# Minibinder mutations against a SiaC family protein

The target is a SiaC family regulatory phosphoprotein domain-containing protein from unclassified Bacteroidota.

Target sequence: MIDTLEIKRKEDTPYVFMDADEGFIKIKGKSFPSDITGFYTPILEWLERYKNEGEKELNVNFLLDYFNTASSKIFLDFFYKLEEIDQLGKKIIINWYYPEDDDEILDIGEEYEGLVDIEFRHIAYEQEL

Starting binder sequence: QEEEYEELVEEMELPNGILVEIYYNEDGTLYLRFYDKDGNVITVYVPEEERDEHVETTVRLFQ

Modelled complex:
Amino acid sequence: MIDTLEIKRKEDTPYVFMDADEGFIKIKGKSFPSDITGFYTPILEWLERYKNEGEKELNVNFLLDYFNTASSKIFLDFFYKLEEIDQLGKKIIINWYYPEDDDEILDIGEEYEGLVDIEFRHIAYEQEL
Amino acid sequence: QEEEYEELVEEMELPNGILVEIYYNEDGTLYLRFYDKDGNVITVYVPEEERDEHVETTVRLFQ
């Protein structure tokens, strides 16, 4: 049994919610932690448990306003582990949310999509007055 | 601004008070309009053929 992982949003780290029973992961906000390994190691360990014990299709939702280079490197590790899970027959779908007026976030999501063999959905959003 | 035809398909209120409206545009796109608790409006554009999954997923992003 894989316990739900919830990490509350902080100034420099995103909100994280990971639910194996529902097949749902949410990573939302900004990511520039001073201790990148300390923040993301529990998340990567959760995915390793999911690789071994998970059963559901997993929808992984990224809604990031900002992230630094260290975070982008860790996200690549995150995507590689998701690819391992997908190759075992546990379907992975990445929902990459981007502001419709921000080509940079979209371009980064497309770059990740080109590096791994998993399904990406690029979902535009806008904030109105 | 060109006047858009849009059709409200569904609306719901989340337990946290966020109102969600679902619209179908004339061009075949579907979008979700969220009225958050700070008064901001956020619009998310989704493919029609995966509507139910996108609605459920996006709604959970605001919980």
């Amino acid at each position: 049994m894989i316990d739900t992982l919830e990490i509350k949003r902080k100034e420099d780290t995103p909100y994280v919610f990971m639910d194996a029973d529902e097949g749902f992961i949410k990573i939302k906000g900004k990511s520039f932690p001073s201790d990148i390994t300390g923040f993301y190691t529990p998340i990567l360990e959760w995915l390793e448990r999911y690789k071994n014990e998970g059963e559901k299709e997993l929808n992984v939702n990224f809604l990031l306003d900002y992230f630094n280079t260290a975070s982008s490197k860790i996200f690549l590790d995150f995507f590689y582990k998701l690819e391992e899970i997908d190759q075992l027959g546990k379907k992975i779908i990445i929902n990459w949310y981007y502001p419709e007026d921000d080509d940079e976030i979209l371009d980064i999501g497309e770059e990740y999509e080109g590096l791994v063999d998993i399904e990406f959905r690029h979902i535009a959003y806008e904030q109105e007055l | 601004q060109e006047e858009e035809y849009e059709e409200l398909v569904e609306e719901m209120e989340l337990p946290n008070g966020i109102l969600v409206e679902i619209y179908y545009n004339e061009d075949g796109t579907l979008y979700l309009r969220f009225y958050d608790k700070d008064g901001n409006v956020i619009t998310v554009y989704v493919p029609e053929e995966e509507r139910d999954e996108h609605v459920e997923t996006t709604v959970r992003l605001f919980q």

All structures here are models of the binder with its target, and every outcome is predicted from them rather than measured.

## The binder's helix

The first trial makes T57N in the binder's helix, and predicted binding is stronger. The starting design has no reliable placement on the target, whereas N57 hydrogen-bonds to target N61 and Y97. Its amide, which can both donate and accept hydrogen bonds, may help fix the helix against these strand residues. The mutation is kept.

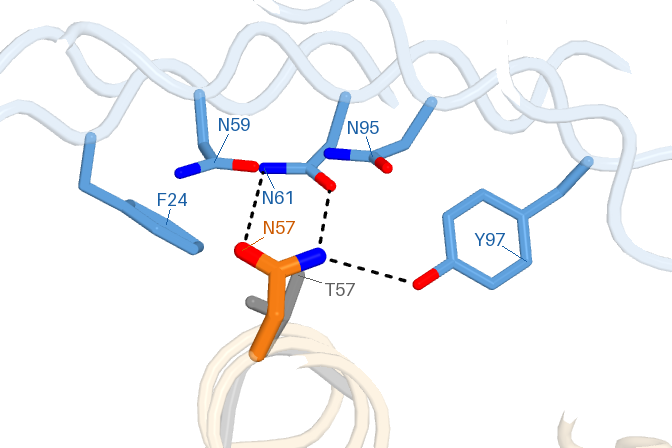
T57N near target F24, N59, N61, N95 and Y97, with the old side chain in gray, the new one in orange and target residues in blue. Throughout, dashed lines are the polar contacts of just the one model drawn; the discussion ignores those that don't recur across predictions.

H54T, one turn earlier in the helix, is favored by the calculation and is also kept. Histidine lies against target R121 and I123, while threonine touches only I123. Binder Y45 loses its packing against target E126, but binder T58 now reaches target Y97 and binder L61 reaches target N61. The smaller side chain may let the helix settle closer.

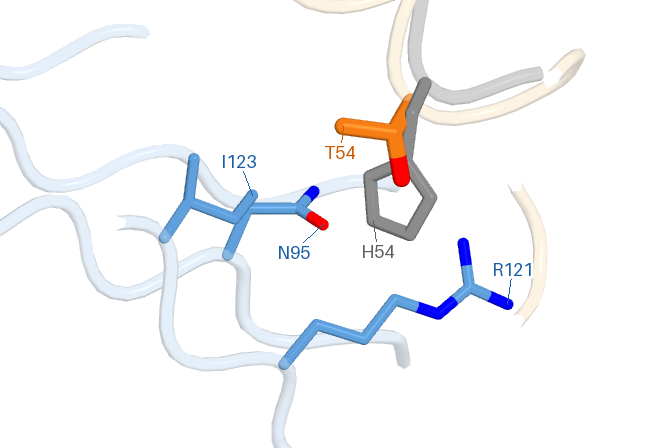
H54T with target N95, R121 and I123.

## The fourth strand, loop and helix together

With I42S+V44Y+Y45R+R60N, the binder is far less likely to bind, by the model, and no dependable pose emerges. In the best design so far, I42 and V44 of the binder's fourth strand rest on target Q127 and Y97. Binder Y45 hydrogen-bonds to target A124 and E126, and binder R60 forms a salt bridge with target E22. Lost nonpolar contact, crowding or the missing charge could each contribute, but the effects cannot be separated. The set is discarded.

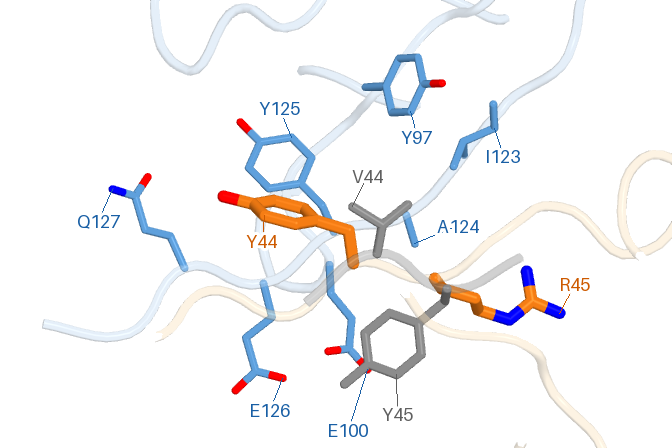
V44Y and Y45R, laid onto the earlier design's pose, with target Y97, E100 and I123 through Q127.

V44L+E50Q+E53N+R60G is strongly disfavored by the calculation and likewise leaves the placement uncertain. Beforehand, binder V44 touches target Y97, binder E50 lies against target R121, and binder E53 forms a salt bridge with R121, although it also sits near the like-charged target E57. The set neutralizes these acids, removes the charge facing target E22 and puts a flexible glycine in the helix. No single mutation can be blamed, and none is kept.

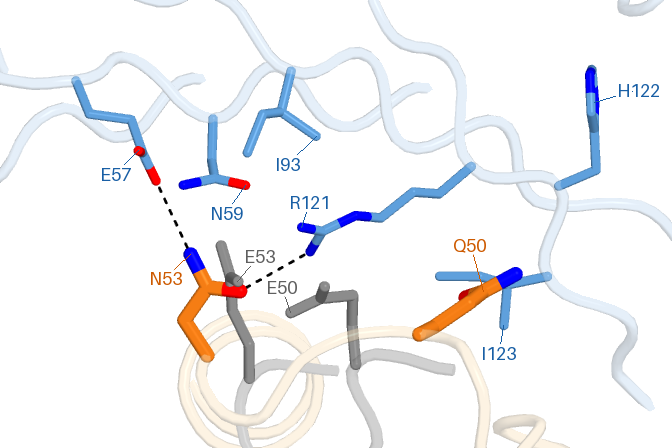
E53N and E50Q with target E57, N59, I93, R121, H122 and I123.

## Side chains along the helix and strand

R60K alone leaves predicted binding about the same. Lysine preserves the salt bridge to target E22 and the contact with target F24, while packing against E22 is lost, as is binder P47's contact with target I123. Either positive side chain appears to serve. R60 stays for now.

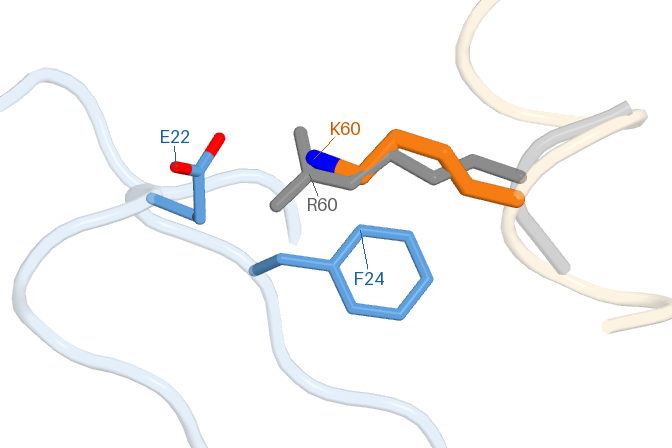
R60K with target E22 and F24.

For I42V, the calculation shows no real preference. Isoleucine packs against target Q127, whereas the shorter valine only grazes E126 and Q127, and binder T58 loses its packing on target Y97. The strand seems to tolerate a slightly smaller nonpolar residue here, but I42 is retained.

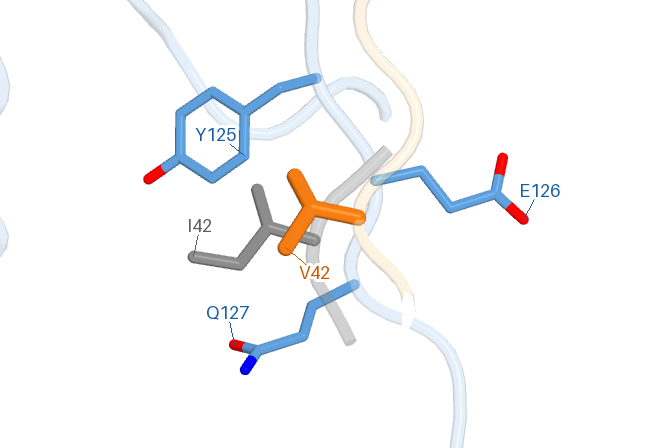
I42V with target Y125, E126 and Q127.

L61K makes predicted binding much weaker, with no reliable pose, and is dropped. The leucine nestles among target K26, N61, L63 and Y97, and its backbone hydrogen-bonds to K26. Lysine would bring a positive charge into a partly nonpolar site bordered by target K26 and K28, which probably explains the loss.

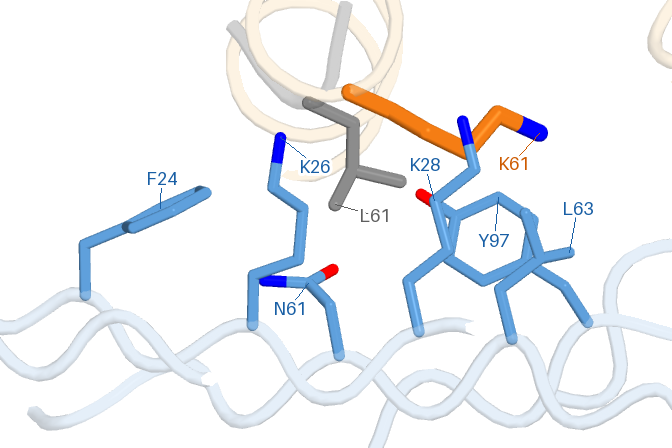
L61K with target F24, K26, K28, N61, L63 and Y97.

N40S is computed to be roughly neutral. Asparagine rests on L129 at the target's C-terminus, while serine just brushes target Q127 and E128. New contacts of binder Y45 with target E126 and binder F62 with target K28 bring no net gain. This end of the strand appears permissive, and N40 remains.

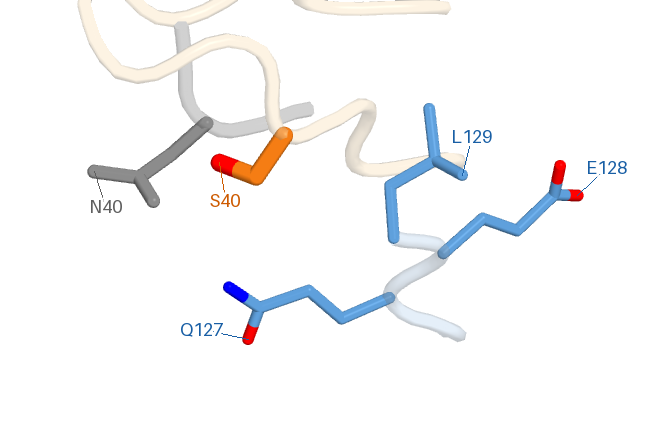
N40S with target Q127, E128 and L129.

With Y45L, the design is about as likely to bind, by the model, so the mutation is not adopted. Leucine keeps the backbone hydrogen bond and packing with target A124 but gives up the hydrogen bond to target E126. Elsewhere, binder R60 gains a salt bridge to target D19. The tyrosine's bond to E126 seems dispensable.

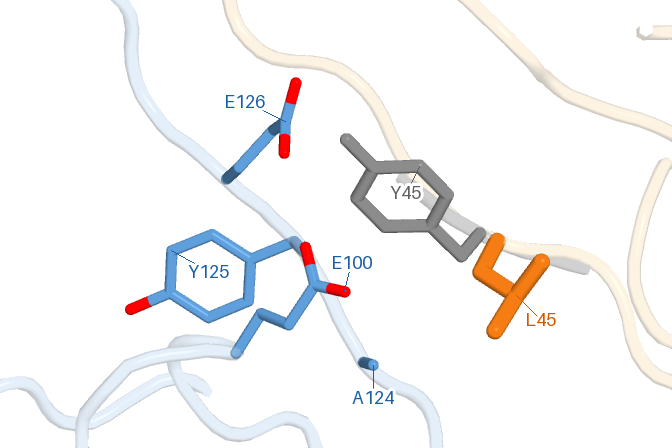
Y45L with target E100, A124, Y125 and E126.

F62W is computed to be unfavorable. Phenylalanine sits against target L63, and tryptophan keeps that contact while also reaching target Y97. The contacts do not explain the decline, but they show that touching more of the target need not help. F62 stays.

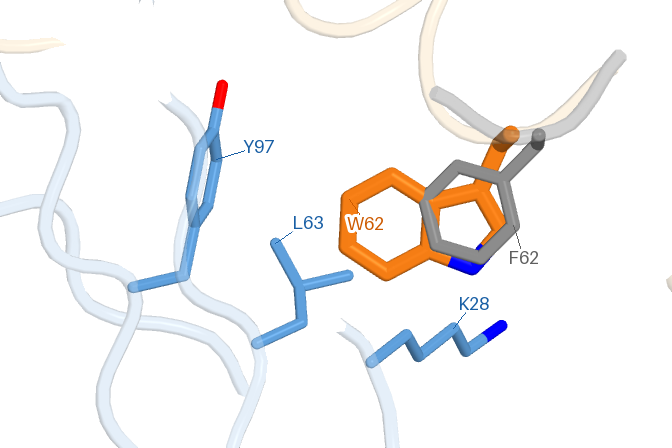
F62W with target K28, L63 and Y97.

For L61W, predicted binding is far weaker. Tryptophan retains the backbone hydrogen bond to target K26 and packs against K26, K28 and L63, but it loses leucine's contacts with target N61 and Y97. The broad, rigid ring may not fit the space that leucine fills, and it is rejected.

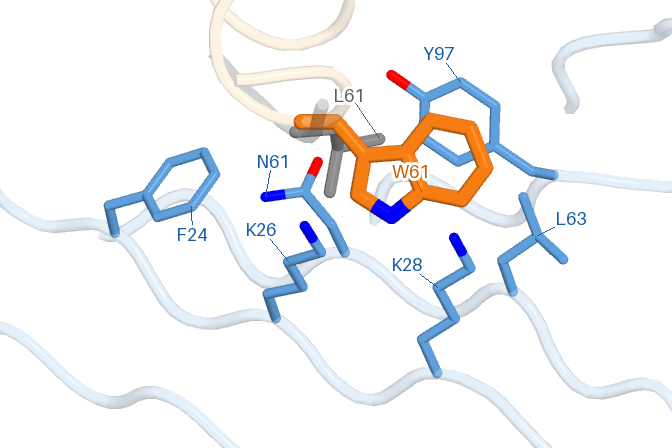
L61W with target F24, K26, K28, N61, L63 and Y97.

## The margins of the interface

N40S+V41T+E50D+R60K is favored by the calculation and becomes the best design so far. Binder S40 still touches target L129, and binder T41 keeps the backbone hydrogen bond to target E128 without valine's packing there. In the binder's loop, D50 adds a salt bridge to target R121, despite lying near the like-charged target E119. Binder K60 maintains the bridge to target E22, and binder Y45 regains packing on target E126.

Since N40S and R60K each change little alone, the gain may come from V41T, E50D or the combination. The new salt bridge is a plausible contributor, but no trial isolates it.

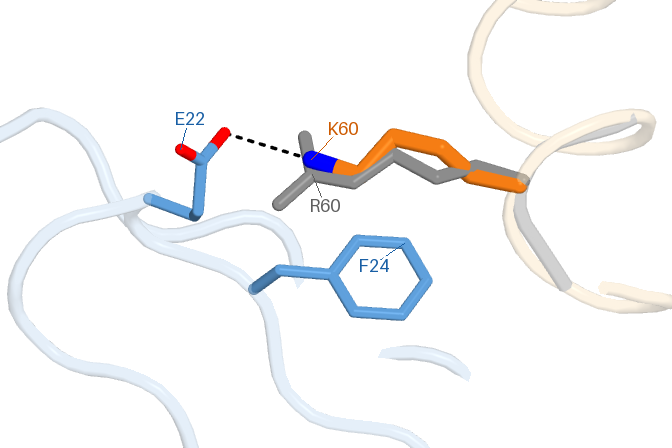
R60K with target E22 and F24.

## Contacts around target Y97 and E126

T58S makes little difference to predicted binding. Serine, like threonine, hydrogen-bonds to target Y97 and packs against it, which suggests that threonine's methyl group is not needed. Binder K60 gains a backbone hydrogen bond to target K26, while binder Y45 loses packing on target E126. T58 is retained.

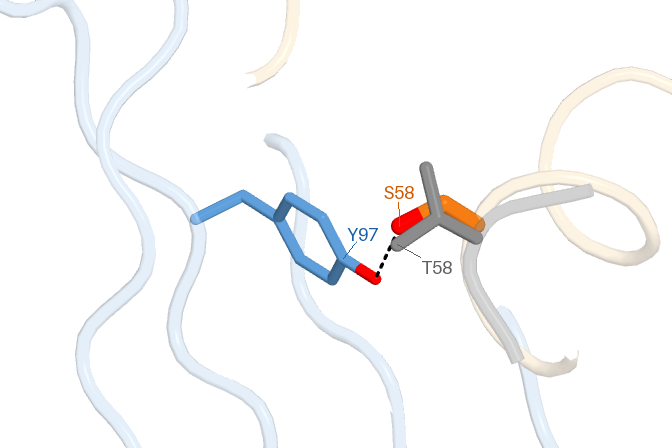
T58S with target Y97.

N57H leaves the design less likely to bind, by the model, and is set aside. Histidine leans on target F24 and N59 instead of making asparagine's hydrogen bonds to target N61 and Y97. The changes at binder K60 and Y45 match those in the neutral T58S trial, so the missing hydrogen bonds are the likelier cause.

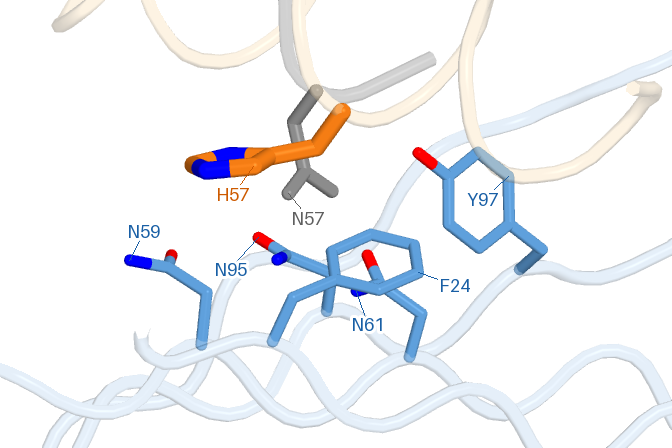
N57H with target F24, N59, N61, N95 and Y97.

Y45I is computed to be favorable and is carried forward. Isoleucine gives up the hydrogen bond to target E126, keeps the backbone bond to A124 and the packing on A124 and E126, and newly reaches target E100. In the helix, N57 gains contact with target F24, and the backbone bond to target K26 comes from K60 instead of L61.

Isoleucine branches next to the backbone, a shape that suits strands. This may explain why it helps where leucine is neutral, although leucine was tried in an earlier design.

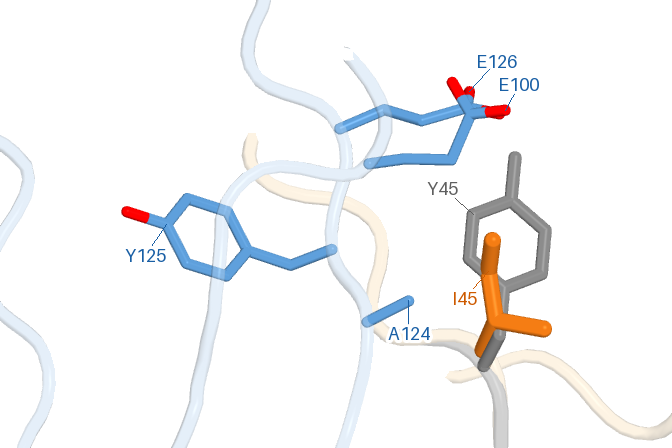
Y45I with target E100, A124, Y125 and E126.

With L61Y, predicted binding is weaker. Tyrosine keeps contact with target K26, N61 and L63 and adds F24, but loses K28 and Y97, and its backbone hydrogen bond moves from K28 to K26. Among other shifts, binder T58 stops packing on target Y97 and binder P47 leaves target I123. As with tryptophan, the ring seems to fit poorly and misses Y97, so L61 stays.

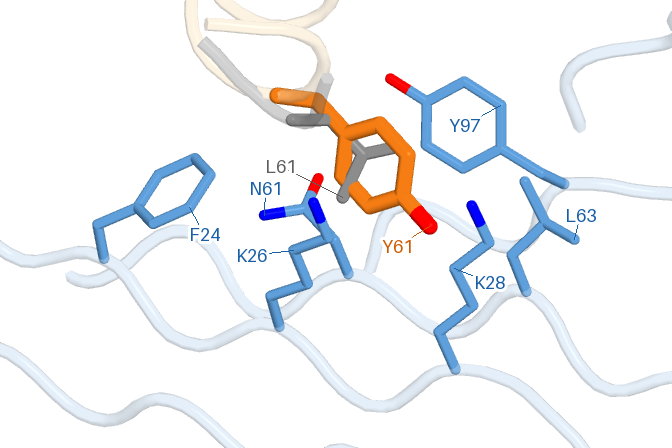
L61Y with target F24, K26, K28, N61, L63 and Y97.

T43A is strongly disfavored by the calculation and is not kept. Alanine preserves threonine's backbone hydrogen bond to target E126 and even touches target E128. However, binder I42, P47 and N57 lose their packing on target Q127, I123 and F24, respectively, while N57 gains target N59 and binder L61 bonds to target K26. The local contacts do not account for so large a drop, though alanine's lower preference for strands may loosen this segment.

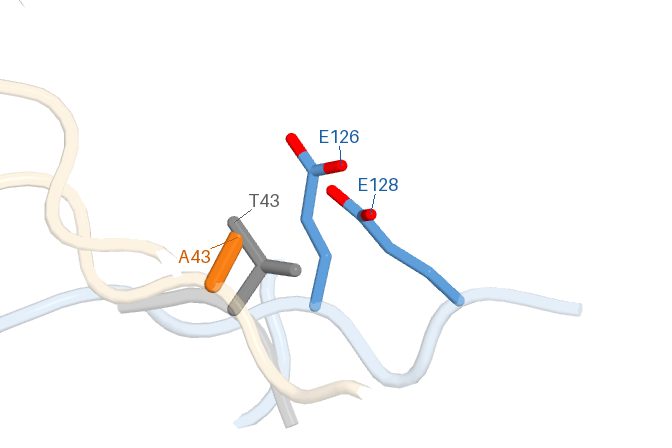
T43A with target E126 and E128.

## The complete interface

The best design overall carries N40S+V41T+Y45I+E50D+H54T+N57 in place of T57, together with R60K. Its predicted binding is far stronger than that of the starting design, and its interface is modeled with confidence.

Final binder sequence: QEEEYEELVEEMELPNGILVEIYYNEDGTLYLRFYDKDGSTITVIVPEEDRDETVENTVKLFQ

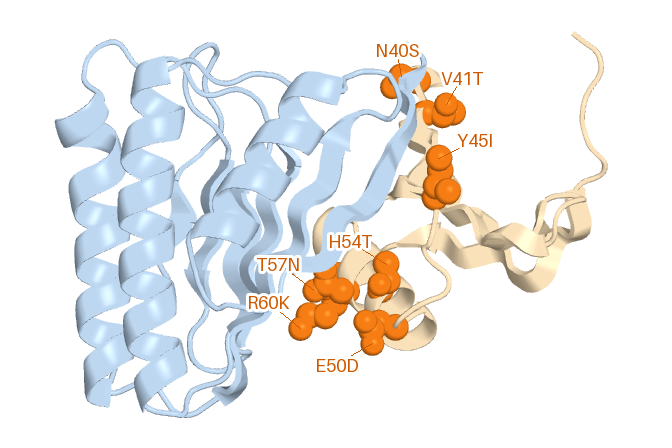
The whole final complex, with the target in pale blue, the binder in pale orange and side chains that differ from the start as orange spheres.

The predictions favor a binder strand that pairs with the target's C-terminal strand, through backbone hydrogen bonds from binder positions 41, 43 and 45 to target E128, E126 and A124. Branched, strand-forming residues suit this segment, particularly threonine at 43 and isoleucine at 45. Position 42 accepts isoleucine or valine, and position 40 accepts asparagine or serine.

On the binder's helix, the calculation favors asparagine at 57 for hydrogen bonds to target N61 and Y97, and leucine at 61 to fill the site among target K26, K28, N61, L63 and Y97. It prefers threonine to histidine at 54, against target I123, and phenylalanine to tryptophan at 62, against target L63. Either threonine or serine at 58 supplies a hydroxyl for target Y97.

At the margins, the favored design places acids at binder positions 50 and 53 opposite target R121, and a positive residue at 60 opposite target E22, although these charges are never removed singly. The predictions argue against lysine or aromatic rings at 61, histidine at 57 and alanine at 43. Across the helix positions tested, compact side chains that fit their site fare better than bulkier rings.